# Replacements Across an Antibody Interface on an Iron-Sulfur Cluster Assembly Protein

## The covered surface

The target is an iron-sulfur cluster assembly protein from Chloroflexota; the sequence used may be one domain of it. The antibody Fv covers a largely hydrophobic surface, where helices and loops present phenylalanine, methionine, leucine and proline side chains. Charged groups and exposed loop backbone break up this greasy patch.

Target: MVGIEIVLKAKPTLFSKPEIMIDEKRVYDALRTVYDPEFTMDIVELNMVKRVEIEGTRVIVDLVLTTPFCPMAPFIKLKVERAIRQAIPEVTEVVTHVLDEKWDPPDVLGPMEMVYPDFVNAQPLT

Starting Fv: VH: QVQLKQSGPGLVQPSQSLSITCTVSGFPLARYAMHWVRQSPGKGLEWLGVITMLGQPRYNTPFTSRLSINKDNSKSQVFFKMNSLQSNDTAIYYCARQQVLYEPGNQYWGQGTLVTVSA VL: DILLTQSPVILSVSPGERVSFSCRASQSIDKLLHWYQQRTNGSPRLLIKYAKYSESGIPSRFSGSGSGTDFTLSINSVESEDIADYYCQQIFTQPRTFGAGTKLELK

Co-folded model of the target and the binder:
Amino acid sequence: MVGIEIVLKAKPTLFSKPEIMIDEKRVYDALRTVYDPEFTMDIVELNMVKRVEIEGTRVIVDLVLTTPFCPMAPFIKLKVERAIRQAIPEVTEVVTHVLDEKWDPPDVLGPMEMVYPDFVNAQPLT
Amino acid sequence: QVQLKQSGPGLVQPSQSLSITCTVSGFPLARYAMHWVRQSPGKGLEWLGVITMLGQPRYNTPFTSRLSINKDNSKSQVFFKMNSLQSNDTAIYYCARQQVLYEPGNQYWGQGTLVTVSA
Amino acid sequence: DILLTQSPVILSVSPGERVSFSCRASQSIDKLLHWYQQRTNGSPRLLIKYAKYSESGIPSRFSGSGSGTDFTLSINSVESEDIADYYCQQIFTQPRTFGAGTKLELK
């Protein structure tokens, strides 16, 4: 009886290295807590998240910002990293890429030129 | 010209409700988030909440159970309602348009509504 | 909630002097800080956004600097119309919070 119990306890090595599986849904749920400071809407709803890639415990997020040359890019990247690390403790690295492409606003916002008349030709604040 | 006009000052009895209408002109209400802020001697400037372009409200935690923010884009009006007022709710209440990075992007504030809760 | 500590409580200066207002955050807020002016009986007025960018129409004598936890608003030559209360606000996370303010007065 005791020998069997000792052998069973020694077998945890068969399960001592479970593969860490970071669920893409968990990443998107974390990203929904990140808000654009001007729209006050989350970056997933705003169609700012173009891609999520998971490589083991490394998460890669591709973003498009609502304005070209946005001075808030470092803030958005920081909030993305913090949100993912807080929601998914097993993540060891977050890489955030800001893509060089125009934001494609979600249909619910309607024509964005009415809100930001120079949006497509915006320049950084000086 | 952009204007935010708030309904007039109010005297409110304890435990009653406060309603303020912020009527906007010079911009499409559907394209800007609208904030509510109050100012009191005890707590200074205090952010109360926001209503998004799509009409989704978010509230500062202490007010979640008694604050309601709604809007009607066709009337260019934002509605603020707060229940169960007490004397420490005496303050000037403001609506404000969210600023944006590019022109025309300035932040605009209403004139404020003084609300006095009688002791 | 993120606490913003403004110092000093009161600044007394002569016209033409340079003055600086301090705002310290309880945690890093990157550059997500706004500065406001409020004159007696007036509504708050946004002066400086995202730590250093002036709102359109703000006189050039106003400037902002800082990142992380320590922020400064400066007026390089104070004018009589600058007599007001000055507030910082963080917009890094909700709820957005304000400092308690610094009163600017003339000697």
């Amino acid at each position: 009886m005791v020998g069997i119990e000792i052998v069973l306890k020694a077998k945890p090595t068969l399960f001592s290295k479970p593969e860490i599986m970071i669920d893409e849904k968990r990443v998107y749920d974390a990203l929904r807590t990140v808000y654009d400071p001007e729209f006050t809407m989350d970056i997933v709803e705003l169609n700012m998240v173009k891609r999520v890639e998971i490589e083991g415990t490394r998460v890669i997020v591709d973003l498009v910002l609502t304005t070209p040359f946005c001075p808030m890019a470092p803030f958005i990247k920081l909030k993305v990293e913090r949100a993912i690390r807080q929601a998914i403790p097993e993540v060891t690295e977050v890489v955030t890429h800001v893509l060089d492409e125009k934001w494609d606003p979600p249909d619910v916002l309607g024509p964005m030129e009415m809100v930001y008349p120079d949006f497509v030709n915006a320049q950084p604040l000086t | 010209q952009v204007q935010l006009k708030q309904s007039g000052p109010g005297l409110v009895q304890p435990s009653q409700s406060l309603s303020i209408t912020c009527t906007v002109s010079g911009f499409p209400l559907a394209r800007y988030a609208m904030h509510w802020v109050r100012q009191s001697p005890g707590k200074g400037l205090e952010w109360l909440g926001v209503i998004t372009m799509l009409g989704q409200p978010r509230y500062n935690t202490p007010f979640t159970s008694r604050l309601s923010i709604n809007k009607d884009n066709s009337k260019s009006q934002v509605f603020f309602k707060m229940n169960s007022l007490q004397s420490n709710d005496t303050a000037i209440y403001y609506c404000a348009r969210q600023q944006v990075l590019y022109e025309p992007g300035n932040q605009y504030w209403g004139q404020g509504t003084l609300v006095t809760v009688s002791a | 909630d993120i606490l913003l500590t403004q110092s000093p409580v009161i600044l007394s200066v002569s016209p033409g002097e340079r003055v600086s207002f301090s705002c310290r955050a309880s945690q890093s807020i990157d550059k997500l800080l706004h500065w406001y002016q409020q004159r007696t009986n007036g509504s708050p007025r946004l002066l400086i956004k995202y730590a250093k960018y002036s709102e359109s129409g703000i006189p050039s004598r106003f400037s902002g600097s800082g990142s992380g936890t320590d922020f400064t608003l400066s007026i390089n030559s104070v004018e009589s119309e600058d007599i007001a209360d000055y507030y910082c606000q963080q917009i890094f996370t909700q709820p957005r919070t304000f400092g308690a303010g610094t009163k600017l007065e003339l000697k």

Residues are numbered sequentially along each chain. Binder residues carry a VH or VL label; all others belong to the target. Every structure and outcome here is a model's computed judgement of the interface, and nothing was measured at the bench.

In the starting model, VH Arg31 reaches the backbone of Leu109, while VH Thr52, Met53 and Leu54 lie over Thr40, Met41 and Leu109. VH Leu101 meets Glu38 and Pro71. On the other chain, VL Tyr50 hydrogen-bonds to Glu38, and VL Phe92 covers Phe75, Leu78 and Lys79. This design is the first parent; any candidate that comes out ahead of the parent replaces it.

## CDR-H3 and its neighbours around Glu38

The first candidate combines VH Tyr102Phe with VL Tyr50Lys and Thr93Leu. It is predicted to destabilize the complex severely, and the parent stands. The model finds no dependable placement for the three new side chains. VH Tyr102 and VL Thr93 had only slight contact with the target, but VL Tyr50 paired a hydrogen bond to Glu38 with packing on Met72. Lysine lacks the aromatic ring, a plausible though unisolated reason for the loss.

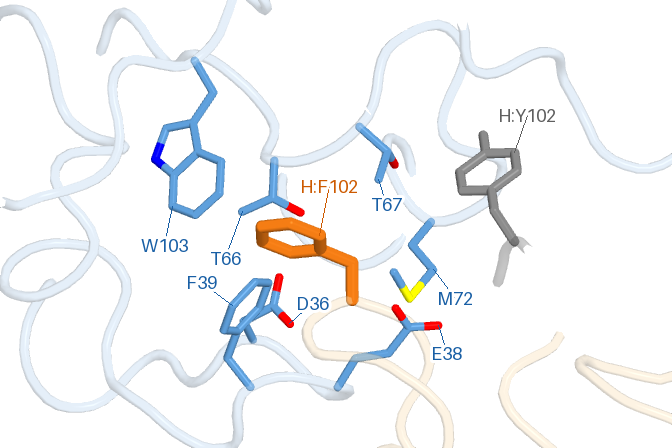
VH Tyr102Phe laid onto the earlier design's pose, with the old side chain gray, the new one orange and target residues including Glu38, Phe39 and Thr67 blue. Each close-up shows one of several predicted models, with close polar atoms joined by dashes; some don't hold up in repeat predictions, and the text doesn't count them.

The next candidate carries VH Ala33Tyr, Gln99Lys and Leu101Phe. It is expected to hurt badly, so the parent is kept. No reliable pose emerges for any of the three. VH Ala33 and Gln99 touched the Glu38 region lightly, whereas VH Leu101 packed on Glu38 and Pro71 and made a backbone hydrogen bond to Glu38. The added bulk of tyrosine and phenylalanine may be hard to fit there.

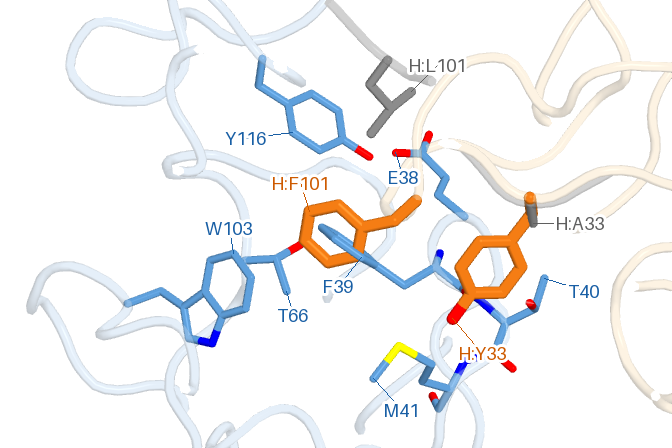
VH Leu101Phe and Ala33Tyr laid onto the earlier design's pose, near target residues Glu38, Phe39 and Thr40.

## CDR-H2 over the Thr40 loop

VH Thr52Asn and Met53Pro are introduced together. The pair comes out ahead in the prediction, and both replacements pass into the new parent. VH Asn52 keeps the packing on Thr40 and Met41 and adds a side-chain hydrogen bond to the backbone of Thr40. VH Pro53 still covers Phe39 and Leu109 and now reaches Met41. VH Arg58 gives up its own contacts with Thr40. Asparagine's polar side chain probably suits the exposed loop backbone, though the two changes cannot be separated.

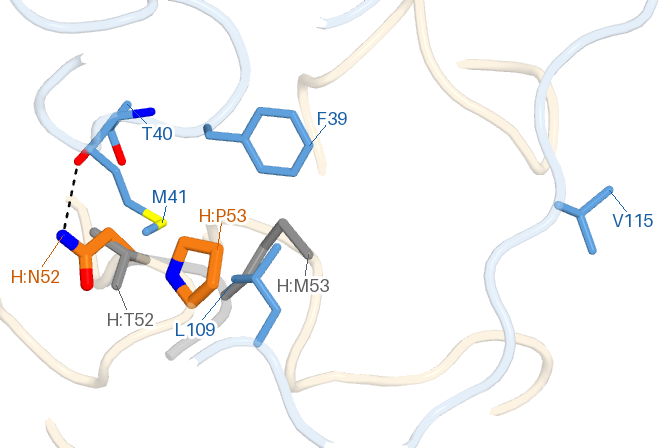
VH Met53Pro and Thr52Asn beside target residues Phe39, Thr40, Met41 and Leu109.

## The tip of CDR-H3

VH Tyr102Asp and Glu103Leu are joined by VL Thr93Val. This candidate comes out level with the parent in the prediction and is not carried forward. VH Asp102 keeps Phe39 but loses Trp103 and Met114, and VH Leu103 has no lasting contact in place of packing on Val115, Tyr116 and Pro117. The binder shifts, and the backbone hydrogen bond of VH Leu101 moves from Glu38 to Thr67. That shift may offset the lost packing.

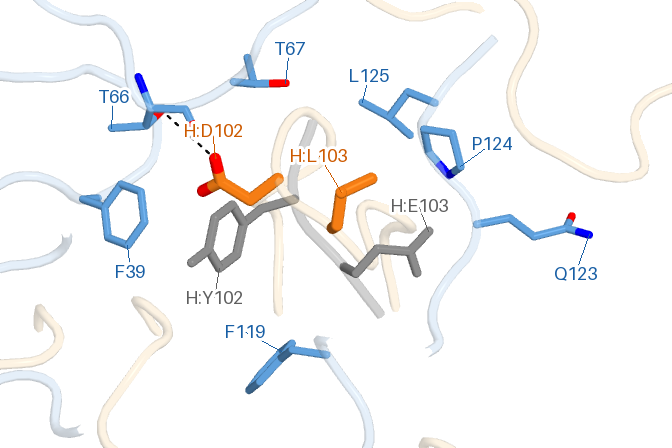
VH Tyr102Asp and Glu103Leu, with the old binder laid onto the new pose, near target residues Phe39, Thr66 and Thr67.

VH Glu103Lys is paired with VL Gln94Phe. The prediction shows no real difference, and the parent remains. VH Lys103 only grazes Val115 and Asp118, while VL Phe94 packs on Thr40, which VL Gln94 hardly reached. Elsewhere, VH Gln99, Val100 and Leu101 lose contacts with Glu38, while VH Gln98 gains packing there and VH Tyr102 packs on Thr67 and Phe119. Gains and losses seem to balance.

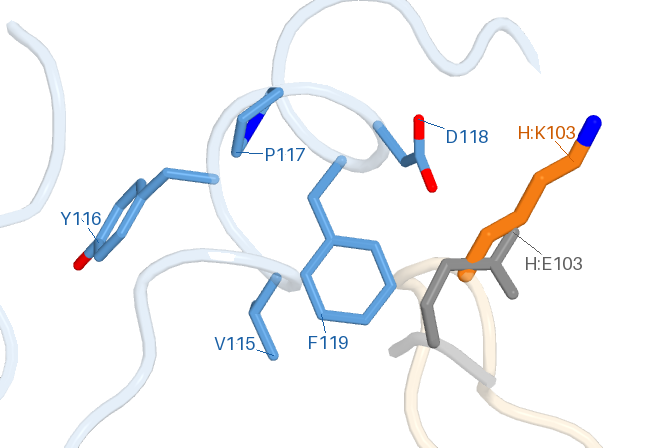
VH Glu103Lys near target residues Val115, Tyr116, Pro117 and Asp118.

## Where CDR-H2 and CDR-H3 flank Phe39

VH Pro53Ala and Val100Pro form the next candidate. It falls far behind in the prediction, and the parent is unchanged. Neither new residue settles into a trustworthy position. VH Pro53 had packed on Phe39, Met41 and Leu109, and VH Val100 had made a backbone hydrogen bond to Glu38. Proline's reduced capacity for backbone hydrogen bonding may contribute, but the pair hides the share of each change.

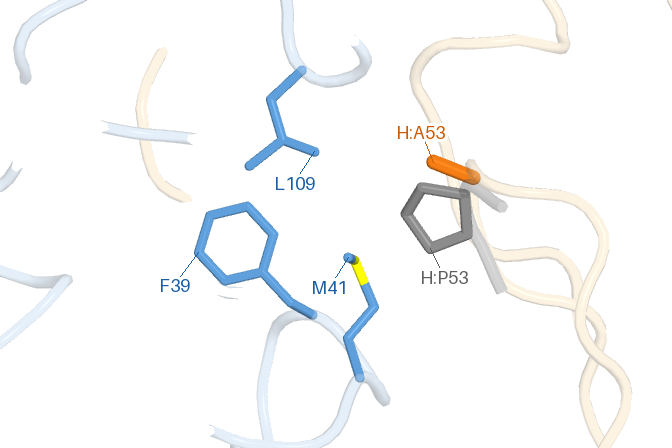
VH Pro53Ala beside target residues Phe39, Met41 and Leu109.

VH Asn52Pro is then tried with Leu101Phe. The combination is predicted to destabilize the complex by a wide margin, leaving the parent in place. VH Pro52 loses the hydrogen bond to the Thr40 backbone and makes only light contact with the loop. VH Phe101 retains its backbone hydrogen bond to Glu38 and packing on Pro71, and gains Leu125, but leaves Met72 and Phe119. VH Arg58 regains Thr40, evidently without making up the difference. Proline's lack of a polar side chain is one likely factor.

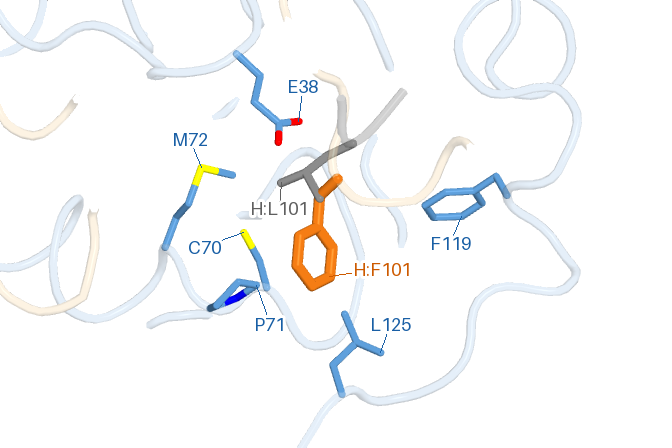
VH Leu101Phe near target residues Glu38, Pro71, Met72, Phe119 and Leu125.

Another candidate brings VH Asn52Ser and Gln99Tyr. It is expected to hurt considerably, and the parent holds. VH Ser52 is polar, yet it loses the hydrogen bond to Thr40 and merely brushes Thr40 and Met41; its shorter side chain may not reach. VH Tyr99 has weaker contact with Glu38 than VH Gln99 had. New contacts from VH Arg58 to Tyr35 and VH Gln98 to Glu38 do not compensate.

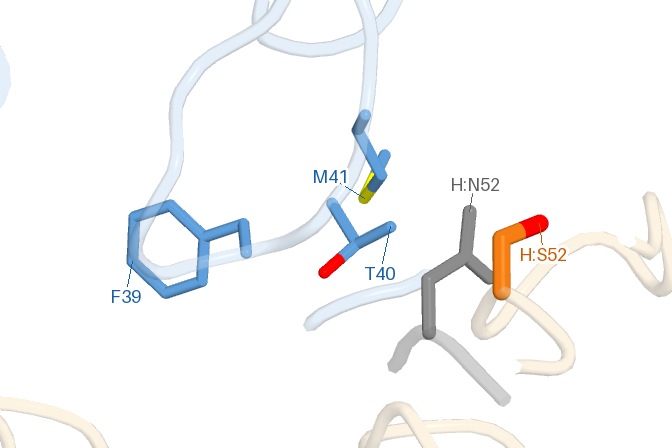
VH Asn52Ser beside target residues Phe39, Thr40 and Met41.

## CDR-H1 beside CDR-H3

VH Arg31Thr and Ala33Asp are combined with VL Tyr50Asp. In the prediction this candidate lands far behind, so nothing is carried forward. The model gives no firm placement at any of the three positions. VH Arg31 had packed on Met112, VH Ala33 had skimmed Glu38, Phe39 and Thr40, and VL Tyr50 had bonded to Glu38. Placing two new negative charges near Glu38 is probably unfavorable.

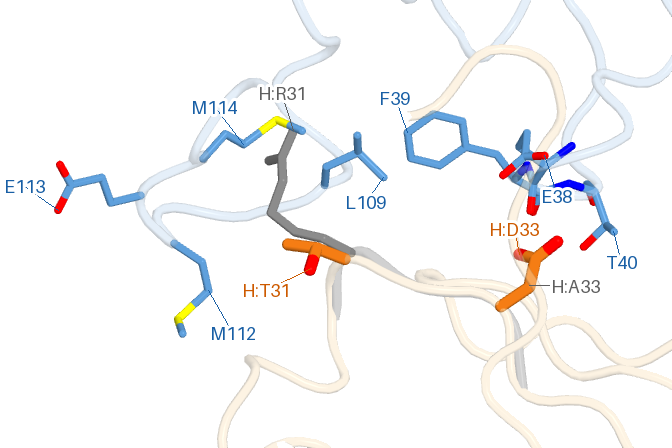
VH Arg31Thr and Ala33Asp laid onto the earlier design's pose, near target residues Glu38, Phe39, Leu109 and Met112.

VH Arg31Asn comes with Tyr102Leu. Together they leave the predicted stability essentially unchanged, and the parent stays. VH Asn31 keeps Met112 and adds a side-chain hydrogen bond to the backbone of Pro111. VH Leu102 retains Phe39 and Met114 but drops Trp103. Leucine is also hydrophobic, which may be why most of that packing survives.

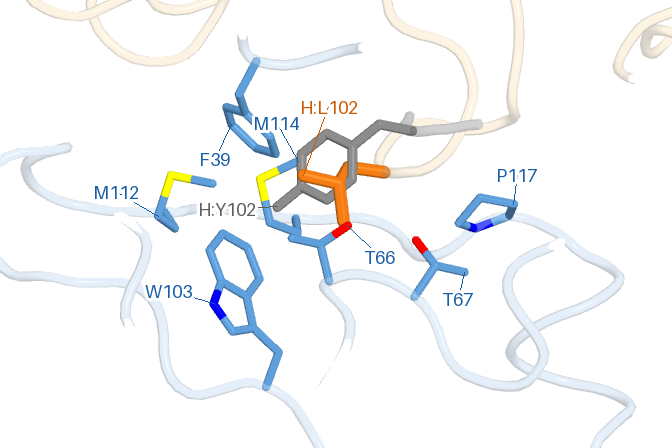
VH Tyr102Leu near target residues Phe39, Trp103 and Met114.

The following candidate contains VH Pro28Ser, Ala33Pro and Leu101Gly. It comes out behind in the prediction, and the parent is retained. VH Pro33 gains packing on Phe39, and position 28 has no steady contact before or after. VH Gly101 keeps the backbone hydrogen bond to Glu38 but loses the packing on Glu38, Pro71, Met72 and Phe119. The binder also shifts, costing VH Val100 its hydrogen bond to Glu38. Removing the leucine side chain is a likely contributor.

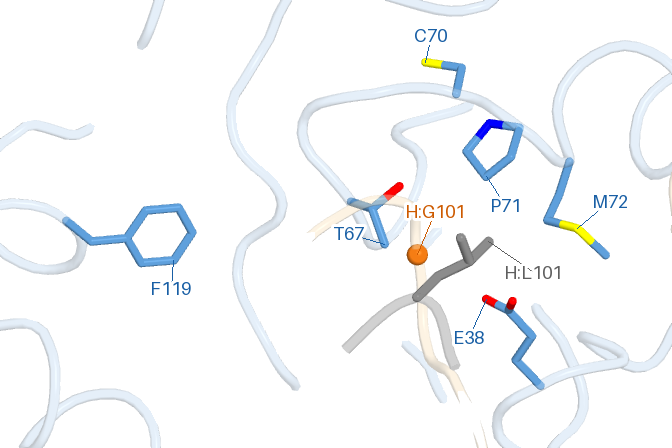
VH Leu101Gly near target residues Glu38, Pro71, Met72 and Phe119.

## CDR-L2, and CDR-H2 across from it

VL Tyr50Leu and Tyr53Gln change two light-chain tyrosines at once. The pair is predicted to destabilize the complex strongly, and neither is kept. The model offers no dependable pose for either residue. VL Tyr50 had held Glu38 and packed on Pro71 and Met72; VL Tyr53 had packed on Pro71 and Pro124. Leucine can supply greasy contact but cannot replace the side-chain hydrogen bond.

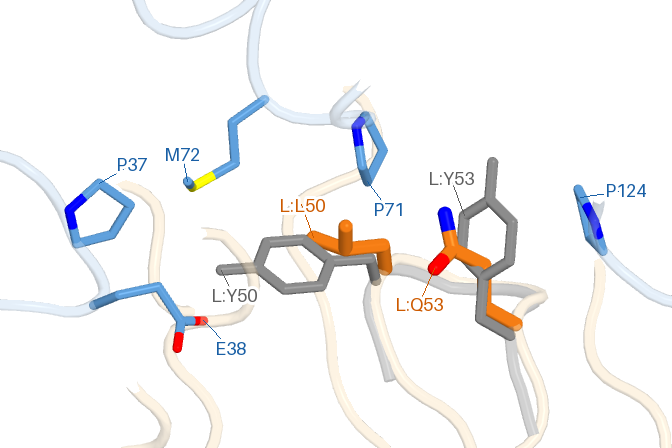
VL Tyr50Leu and Tyr53Gln laid onto the earlier design's pose, near target residues Glu38, Pro71, Met72 and Pro124.

VH Asn52Tyr and Pro53Arg are combined with VL Tyr50Phe. This candidate is expected to hurt greatly, and the parent is untouched. Again, the modelled placements are unreliable. Three established contacts are disturbed at once: the Thr40 hydrogen bond, the packing of VH Pro53 and the link to Glu38. VL Phe50 keeps the ring but lacks the hydroxyl, a possible part of the cost.

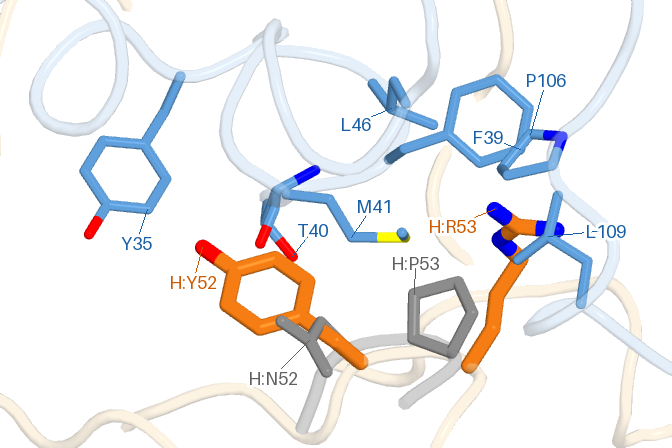
VH Pro53Arg and Asn52Tyr laid onto the earlier design's pose, near target residues Phe39, Thr40, Met41 and Leu109.

## CDR-L1 over Phe75

VH Ala33Pro is joined by VL Asp30Leu and Leu32Met. The trio is predicted to stabilize the complex, and all three replacements enter the new parent. VH Pro33 packs on Phe39. VL Leu30 packs on Phe75 and Leu78, where VL Asp30 made only faint contact, and VL Met32 keeps Phe75 while adding Pro37. The binder shifts, with VL Tyr50 gaining Phe69 and VH Leu101 losing Met72. Hydrophobic side chains probably suit this surface better than an aspartate, although no single change can be credited.

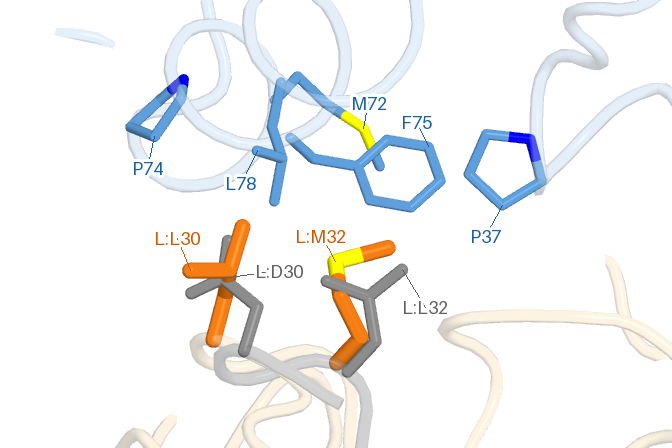
VL Leu32Met and Asp30Leu near target residues Pro37, Phe75 and Leu78.

## The CDR-H3 tip and CDR-L3

VH Tyr102Gly and Glu103Lys are tested on this parent. They make no appreciable difference in the prediction, and the parent remains. VH Tyr102 had packed on Phe39, Met112 and Met114 and hydrogen-bonded to the backbone of Thr66; VH Gly102 has only traces of contact. VH Lys103 swaps its predecessor's contacts with Glu113 for packing on Met112. The contacts alone do not explain why so much can be lost at so little predicted cost.

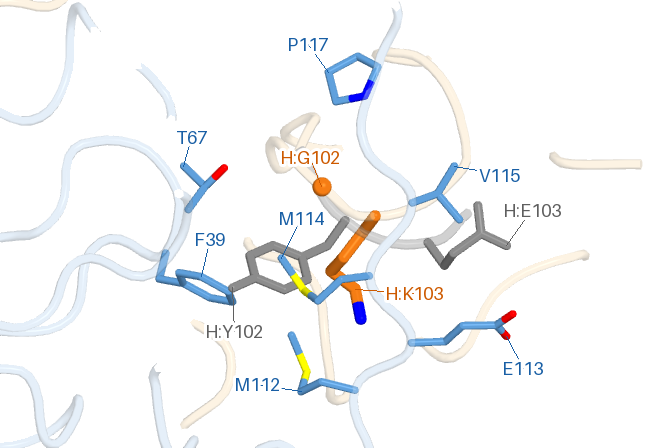
VH Tyr102Gly and Glu103Lys near target residues Phe39, Met112, Glu113 and Met114.

The last candidate pairs VH Gly105Leu with VL Phe92Leu. It falls far behind in the prediction, and neither is adopted. VH Leu105 gains packing on Val115, but VL Leu92 keeps only Phe75, losing Leu78, Lys79 and the backbone hydrogen bond to Lys79. The binder shifts, and VH Arg31 and Tyr102 lose hydrogen bonds to the target's backbone. Leucine's smaller, non-aromatic side chain may cover the helix less well.

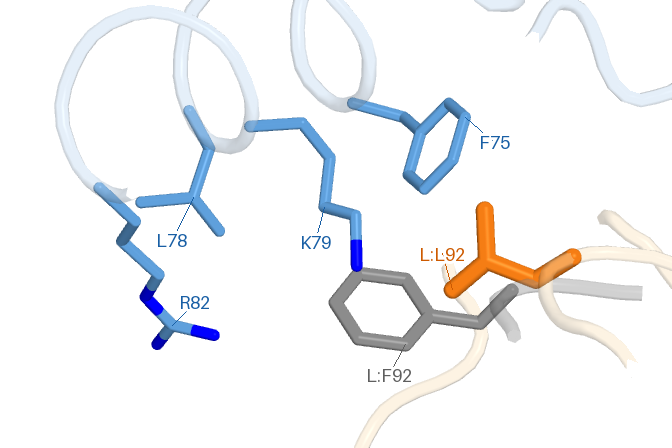
VL Phe92Leu near target residues Phe75, Leu78 and Lys79.

## The resulting interface and what it asks for

The overall best is the parent carrying VH Ala33Pro, Thr52Asn and Met53Pro with VL Asp30Leu and Leu32Met. It is predicted to be far better than the starting design.

Final Fv: VH: QVQLKQSGPGLVQPSQSLSITCTVSGFPLARYPMHWVRQSPGKGLEWLGVINPLGQPRYNTPFTSRLSINKDNSKSQVFFKMNSLQSNDTAIYYCARQQVLYEPGNQYWGQGTLVTVSA VL: DILLTQSPVILSVSPGERVSFSCRASQSILKMLHWYQQRTNGSPRLLIKYAKYSESGIPSRFSGSGSGTDFTLSINSVESEDIADYYCQQIFTQPRTFGAGTKLELK

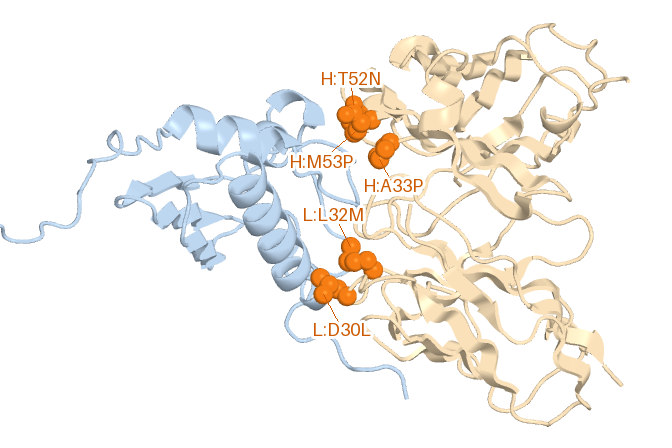
The whole final complex, with the target pale blue, the binder pale orange and the side chains that differ from the start shown as orange spheres.

Over the Thr40 loop, the predictions favor asparagine at VH 52, which can both pack and bond to the loop backbone; proline, serine and tyrosine all appear in candidates that fall far behind. Proline is favored at VH 53, against Phe39, Met41 and Leu109, while alanine and arginine fare poorly in combination. Proline at VH 33 also packs on Phe39, but it appears in both a better and a worse candidate, so its own value is unsettled.

Around Glu38, the predictions favor tyrosine at VL 50, which offers a ring and a hydrogen bond together. Lysine, aspartate, leucine and phenylalanine each lack at least one of these, and all occur in much weaker candidates. Leucine is the safer choice at VH 101, since phenylalanine and glycine both accompany losses.

Against Phe75 and Leu78, the favored side chains are hydrophobic: leucine at VL 30, methionine at VL 32 and the larger aromatic phenylalanine at VL 92. The CDR-H3 tip is more forgiving. Several replacements at VH 102 and 103 cost nothing appreciable, though VH Tyr102Phe sits in a failed combination. What to avoid is extra negative charge near Glu38, bulk forced in at VH 33 or 101, and loss of the hydrogen bond to the Thr40 backbone. Because nearly every lesson comes from combined changes, each is best treated as a lead to test singly.